The binder covered a surface of an N-acetyltransferase domain-containing protein from Nocardioidaceae formed by a helix, neighboring strands and two loops. Its first helix ran across the target's helix and N-terminal strand, while its second lay over a loop beside them. All structures and binding effects described here were computed, not measured in a laboratory.

Target sequence: MTSSPAPAASIAEVDPRDPLAREALGAYLAEVAARFEGTFDPGPVSDAGHWLLGRDGADPSRPVAYGGVVAVTSGPQRGAGEVKRMWVDPAWRGTGLGGRLLRDLEALAGLLGHLRVVLDTNLVLTEAVGLYERAGYARVEAYNDNPHAQAWFAKDLLSPGPAAR

Starting binder: SEYEEILRVERRYKIQLFLVRRKIDDHEAVYKHLEKDPDDDPKKKKKALAFFASQIKQGKKRYKELEKKLKEAREKRKKLEQ

Here is the predicted structure of the unmutated complex.
């Protein structure tokens, strides 16, 4: 029996103002808020950067993953690409979709000209910490003042690729 | 400068080509997966197949347009580089 429930999902760029992108962002924010017991303040939603949306293959109106790359414009990590709002639907966790999304965001950051990728997270999100460590991210000093972050990670991209030419 | 602007345009087209190629490949894989699964709701399956087919068609058209634009930008850059 080929019980490979690795659910078929597609990942593609999306305008962050698209209704499905807004739905995925809402799911991300609701999950973060639930973990921080209502003290979470996400601040204003920004349309800056490049965003990827995962869709359920069996129901493409259903978002199942989301995340983006935004340029860091100030502070000690200025010039890096920052991965933001990374979310995978709970039913798709453990299927490899998170790793697929992260690899695509890293490739995109390299094409955008970034030489490193940074991100922050909360240590209560142990699954996300594991993903970043397996993907080669290292802990670094805080580069922002996000009150919900407890850990900061960075990964140097080995090569910006032919697109840098 | 004109040279710096052309470099930015080339980079933008390269990024768009990457994203469109990934979209085409992922959507083709999902389409093939759905074709082989007889257990889905037939009406829902038909809708999903139509969506991915349309997206693949649009993506392939866009890819060709971007290839042409990238080629044009590279030719302009090389003229400025002598």
């Amino acid at each position: 029996m080929t019980s490979s429930p690795a659910p078929a999902a597609s990942i593609a760029e999306v305008d962050p103002r698209d209704p499905l992108a807004r739905e995925a962002l809402g799911a991300y924010l609701a999950e973060v808020a639930a973990r921080f017991e209502g003290t979470f303040d996400p601040g204003p939603v920004s349309d800056a950067g490049h965003w990827l949306l995962g869709r359920d293959g069996a129901d493409p109106s259903r978002p199942v993953a989301y995340g983006g790359v935004v340029a860091v414009t100030s502070g000690p990590q200025r010039g890096a690409g920052e991965v933001k709002r990374m979310w995978v639907d709970p039913a798709w966790r453990g299927t490899g979709l998170g790793g697929r999304l992260l690899r695509d965001l890293e490739a995109l950051a390299g094409l955008l000209g970034h030489l490193r990728v940074v991100l922050d997270t909360n240590l209560v999100l142990t699954e996300a910490v594991g993903l970043y460590e397996r993907a080669g991210y290292a802990r670094v000093e805080a580069y922002n003042d996000n009150p919900h972050a407890q850990a900061w990670f960075a990964k140097d991209l080995l090569s910006p690729g032919p697109a840098a030419r | 400068s004109e040279y710096e602007e052309i470099l930015r345009v080339e980079r933008r087209y390269k990024i768009q080509l990457f994203l469109v190629r990934r979209k085409i490949d992922d959507h083709e894989a999902v389409y093939k997966h759905l074709e082989k699964d007889p257990d889905d709701d037939p009406k829902k399956k038909k809708k999903a197949l139509a969506f991915f087919a349309s997206q693949i068609k649009q993506g392939k058209k866009r890819y060709k347009e971007l290839e042409k634009k990238l080629k044009e930008a590279r030719e302009k850059r090389k003229k400025l580089e002598q």

Each variant was built on and compared with the reference, the best design up to that point.

## Variant 1: E10K/K23L

Binder Glu10 had no lasting contact with the target, and Lys23 rested against target Ala12. The pair ranked lower and was dropped. Lys10 also made no contact and Leu23 still met Ala12, so the contacts explained neither the decline nor which mutation caused it.

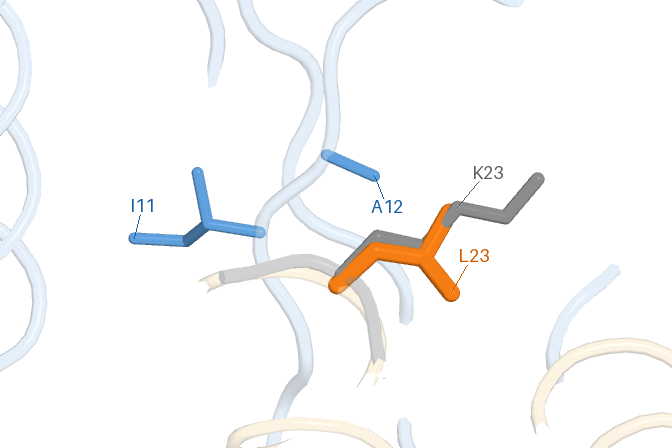
K23L near target Ile11 and Ala12, with the old side chain gray, the new one orange and target residues blue. Dashes in these pictures mark polar contacts in a single prediction; a bond that most other predictions lack is treated as absent in the text.

## Variant 2: D25E

Asp25, on the binder's first helix, did not engage the target. Lengthening it was computed to be favorable, and D25E entered the reference. Glu25 stayed clear too, but binder His27 gained a contact with target Ser10. The benefit may have been indirect, since glutamate suits a helix better than aspartate.

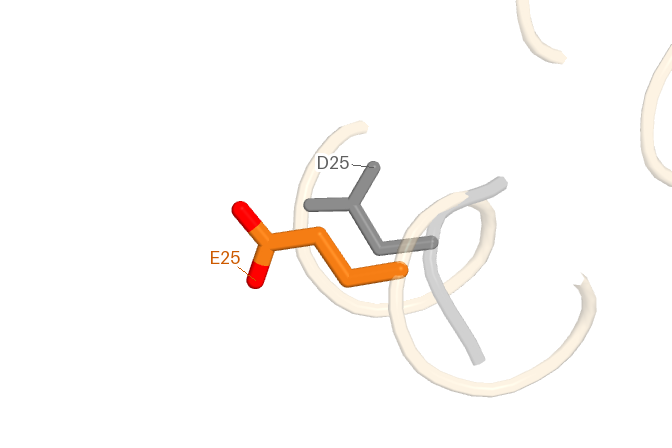
D25E, with no target residue close enough to draw.

## Variant 3: V30S

Binder Val30 sat against target Ala9, Ser10 and Gly57, between strand and loop. With serine, predicted binding was much weaker, and the reference stood. The binder could no longer be placed reliably, suggesting that these small target residues needed a nonpolar side chain to cover them.

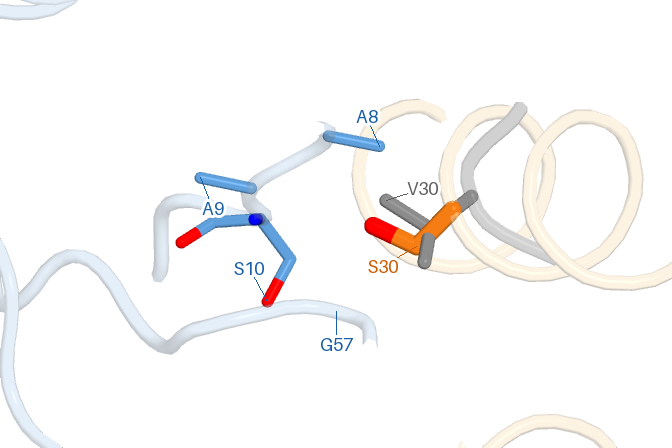
V30S laid onto the earlier design's pose, with target Ala8, Ala9, Ser10 and Gly57.

## Variant 4: K44N

Lys44, on the binder's second helix, lay against target Asp59. The variant ranked far lower and was discarded. Asn44 only grazed target Ala58, perhaps lacking the reach and positive charge that had suited this acidic spot on the loop.

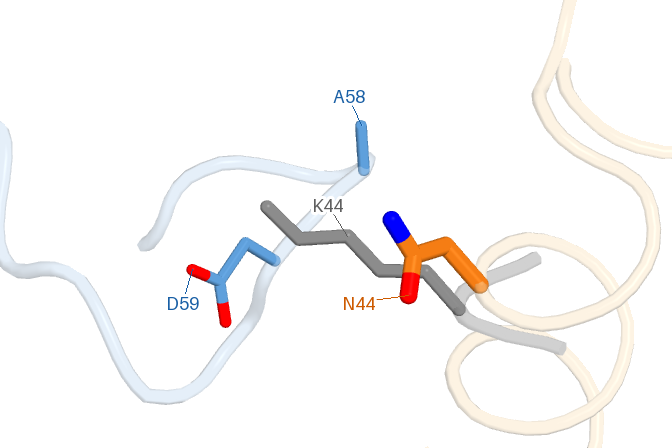
K44N with target Ala58 and Asp59.

## Variant 5: D26N

Binder Asp26 touched target Ser10, hydrogen-bonded to the Ile11 backbone and formed a salt bridge with Arg100, but lay near the like charge of Asp104. Predicted binding was essentially unchanged, and aspartate stayed. Asn26 kept the backbone bond and hydrogen-bonded to Arg100. Losing the charge may have removed attraction and repulsion in similar measure.

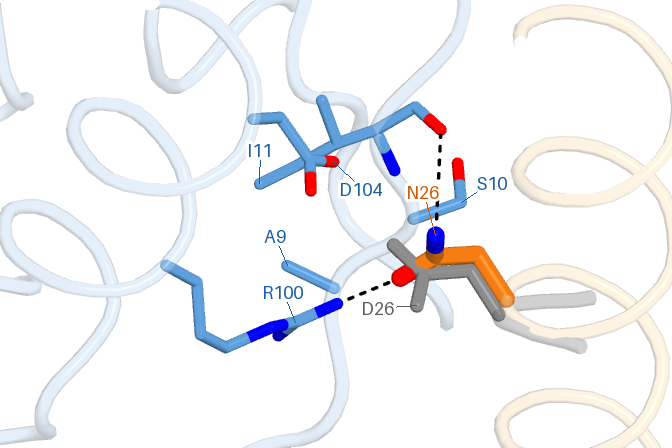
D26N with target Ala9, Ser10, Ile11, Arg100 and Asp104.

## Variant 6: R11N/R22L

Binder Arg11 leaned on target Leu112, and Arg22 formed a salt bridge with target Asp104. Replacing both was computed to be strongly unfavorable, and neither mutation was kept. No dependable binding arrangement emerged. Both arginines had held the target helix, but this variant could not apportion the loss.

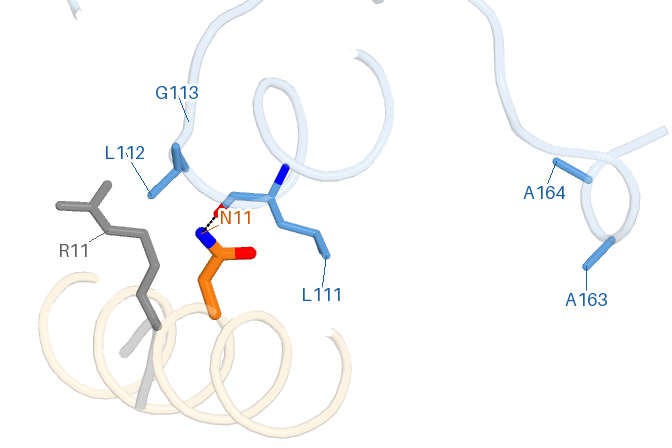
R11N with target Leu111, Leu112, Gly113, Ala163 and Ala164.

## Variant 7: I15V

Binder Ile15 nestled against target Leu111 and Leu112. Predicted binding was much stronger with valine, which joined D25E in the reference. Val15 touched the same leucines, so the contacts alone did not explain the gain. Possibly, one less carbon let the helices settle together more comfortably.

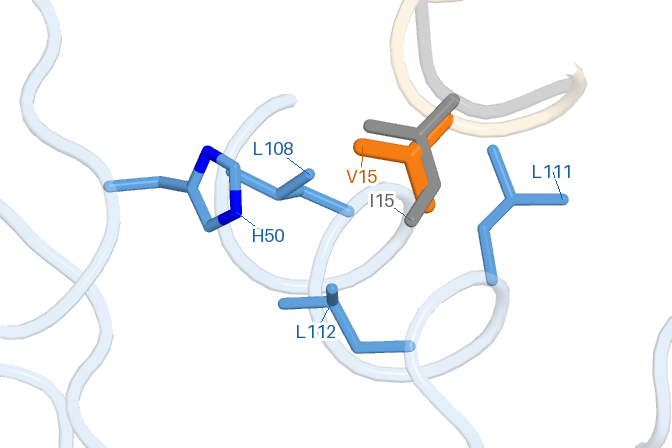
I15V with target His50, Leu108, Leu111 and Leu112.

## Variant 8: R22L

Here binder Arg22, the salt-bridge partner of target Asp104, was changed alone. The variant ranked far lower and was set aside. Leu22 touched Asp104 but could not balance its charge, and binder His27 and Phe51 lost their respective contacts with target Ser10 and Arg55. The salt bridge probably helped seat the whole binder, and its removal could have been enough to account for variant 6.

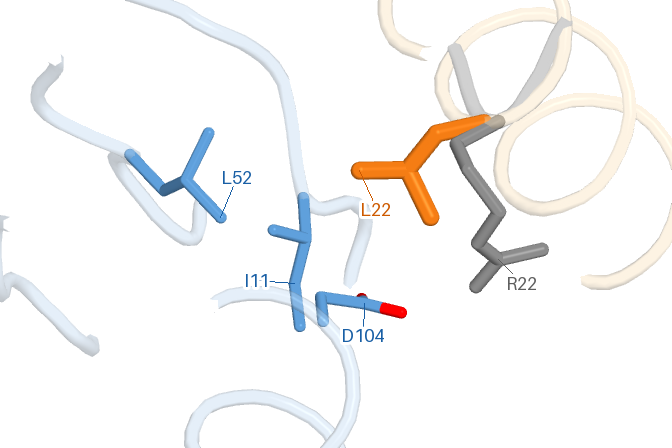
R22L with target Ile11, Leu52 and Asp104.

## Variant 9: F51L

Phe51, on the binder's second helix, lay against target Arg55 and Pro60. Leucine was computed to be highly unfavorable, so phenylalanine remained. The binder's placement became uncertain. Hydrophobicity alone apparently did not suffice, plausibly because arginine and proline both favor a flat aromatic face.

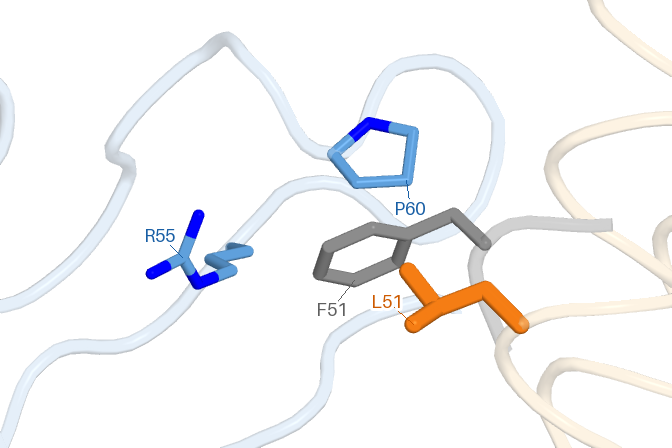
F51L with target Arg55 and Pro60.

## Variant 10: H33Q/K36G

Binder His33 touched target Ala8, while Lys36 had no persistent partner. The pair ranked about level with the reference and was not adopted. Gln33 kept the Ala8 contact and hydrogen-bonded to the target's Ala6 backbone; Gly36 made no contact. A bond to this probably flexible tail may have been worth little, or glycine may have offset it by loosening the binder's helix.

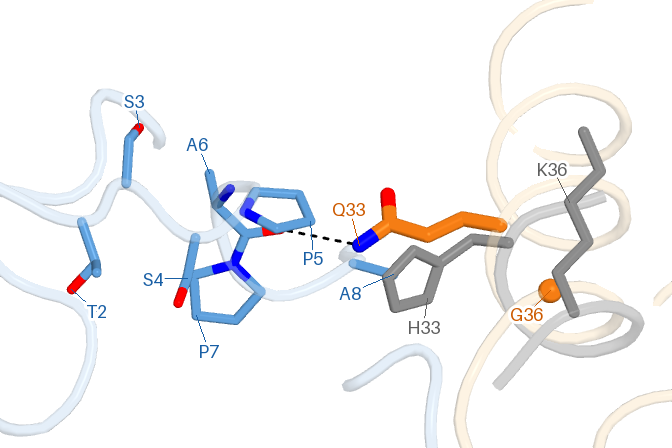
H33Q/K36G with target residues Thr2 through Ala8.

## Variant 11: F51Y

This mutation added a hydroxyl to binder Phe51, the ring against target Arg55 and Pro60. Predicted binding hardly moved, and the reference was retained. Tyr51 preserved both contacts and added a hydrogen bond to Arg55. Taken with the leucine result, this suggested that the ring was what mattered.

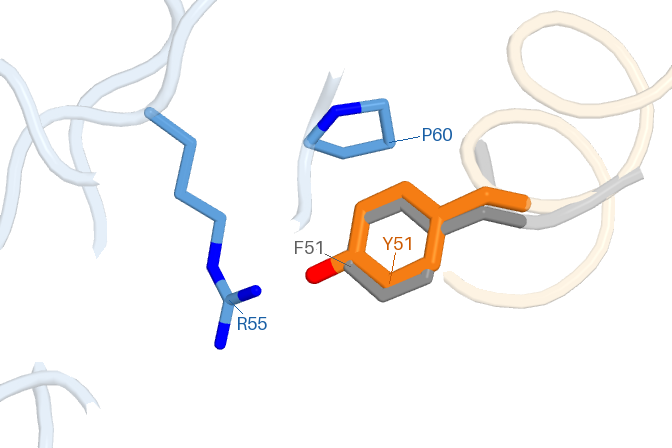
F51Y with target Arg55 and Pro60.

## Variant 12: F18W

Binder Phe18 covered Ala107, Leu108 and Leu111 on the target helix. Tryptophan was computed to be roughly neutral and was not carried forward. It kept Ala107 and Leu111 but exchanged Leu108 for Asp104, so the larger ring seemed to shift the contact without improving it.

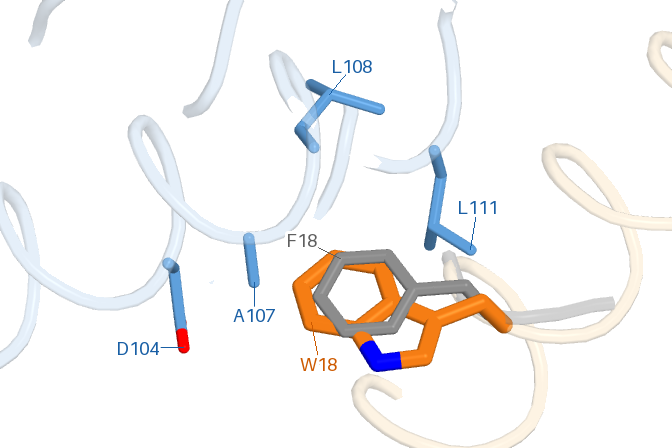
F18W with target Asp104, Ala107, Leu108 and Leu111.

## Variant 13: A48V/F51E

Binder Ala48 and Phe51 both met target Pro60, with Phe51 also reaching Arg55. Predicted binding was far weaker, and both mutations were dropped. Val48 only brushed target Gly57 and Ala58, and Glu51 found no stable partner, not even Arg55. Binder Leu34 gained target Ala58, but His27 and Val30 lost target Ser10, and Lys44 lost Asp59. Removing the ring was a likely cause, given F51L, although valine may have contributed.

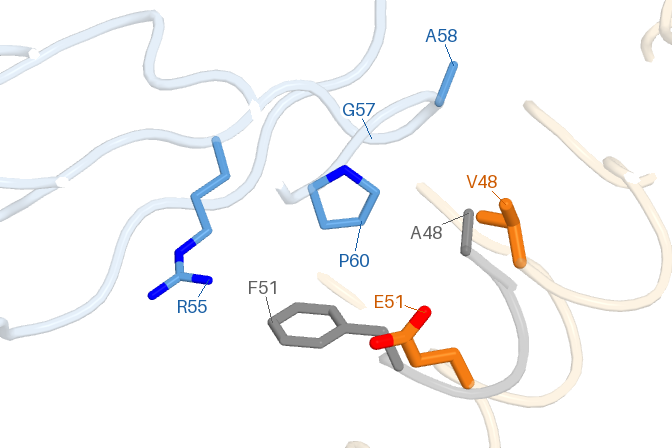
A48V/F51E with target Arg55, Gly57, Ala58 and Pro60.

## Variant 14: L34T

Binder Leu34 rested on target Gly57. Threonine ranked about the same, leaving the reference in place. Thr34 hydrogen-bonded to the Gly57 backbone, apparently an even trade for the nonpolar contact.

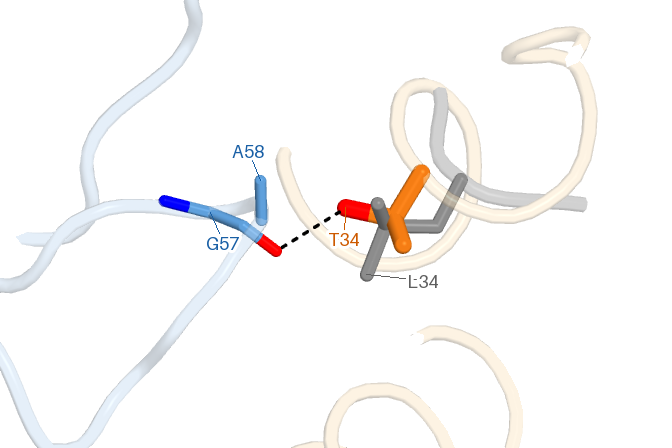
L34T with target Gly57 and Ala58.

## Variant 15: D26S/A48P

Binder Asp26 contacted target Ser10, Arg100 and the Ile11 backbone, close to Asp104, while Ala48 touched target Pro60. The pair was computed to be favorable and became the reference. Ser26 kept only the backbone hydrogen bond, and Pro48 met target Ala58 as well as Pro60. Binder Phe52 gained target Ser10, while Lys44 lost Asp59, a contact that thus appeared dispensable in this setting. A closer fit to the loop may have helped, but neither mutation was tested alone.

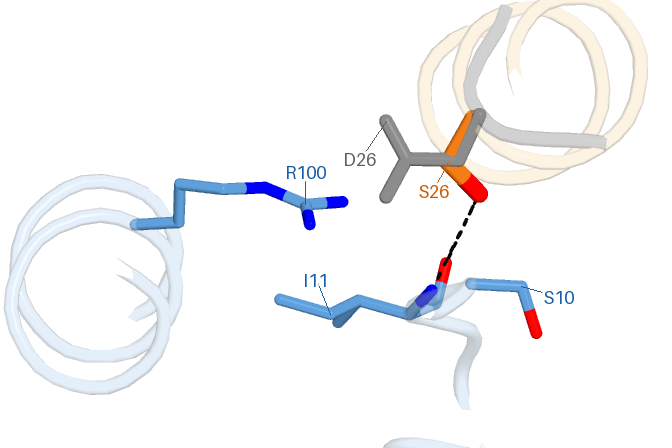
D26S with target Ser10, Ile11 and Arg100.

## The resulting design

The best design carried I15V/D25E/D26S/A48P. It ranked far higher than the start, and its interface was predicted with confidence.

Final binder: SEYEEILRVERRYKVQLFLVRRKIESHEAVYKHLEKDPDDDPKKKKKPLAFFASQIKQGKKRYKELEKKLKEAREKRKKLEQ

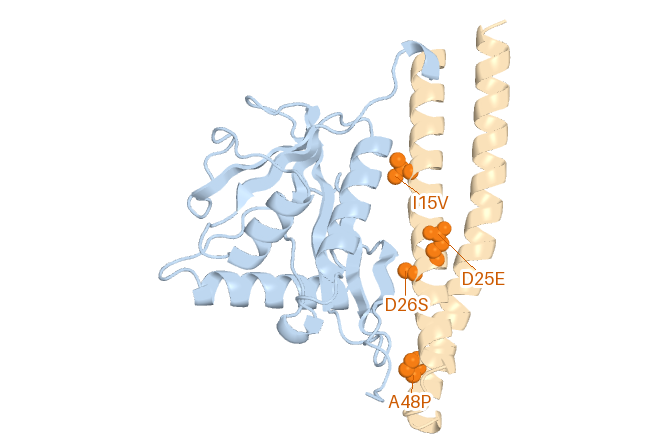
The final complex, with the target pale blue, the binder pale orange and side chains that differ from the start as orange spheres.

Along the target helix, the predictions favored a compact valine at binder position 15 against Leu111 and Leu112, either phenylalanine or tryptophan at 18, and arginine at 22 to pair with Asp104. At the N-terminal strand, they favored nonpolar Val30 and were compatible with aspartate, asparagine or serine at 26, each bonding to the target's Ile11 backbone. Over the loop, they favored an aromatic ring at binder position 51 against target Arg55 and Pro60. Ser26 and Pro48 were supported only as a pair, and Glu25 helped from outside the interface.

The changes to avoid, as computed, were leucine at binder position 22, serine at 30, asparagine at 44 and loss of the ring at 51. New hydrogen bonds from positions 33, 34 and 51 came with no clear gain in predicted binding.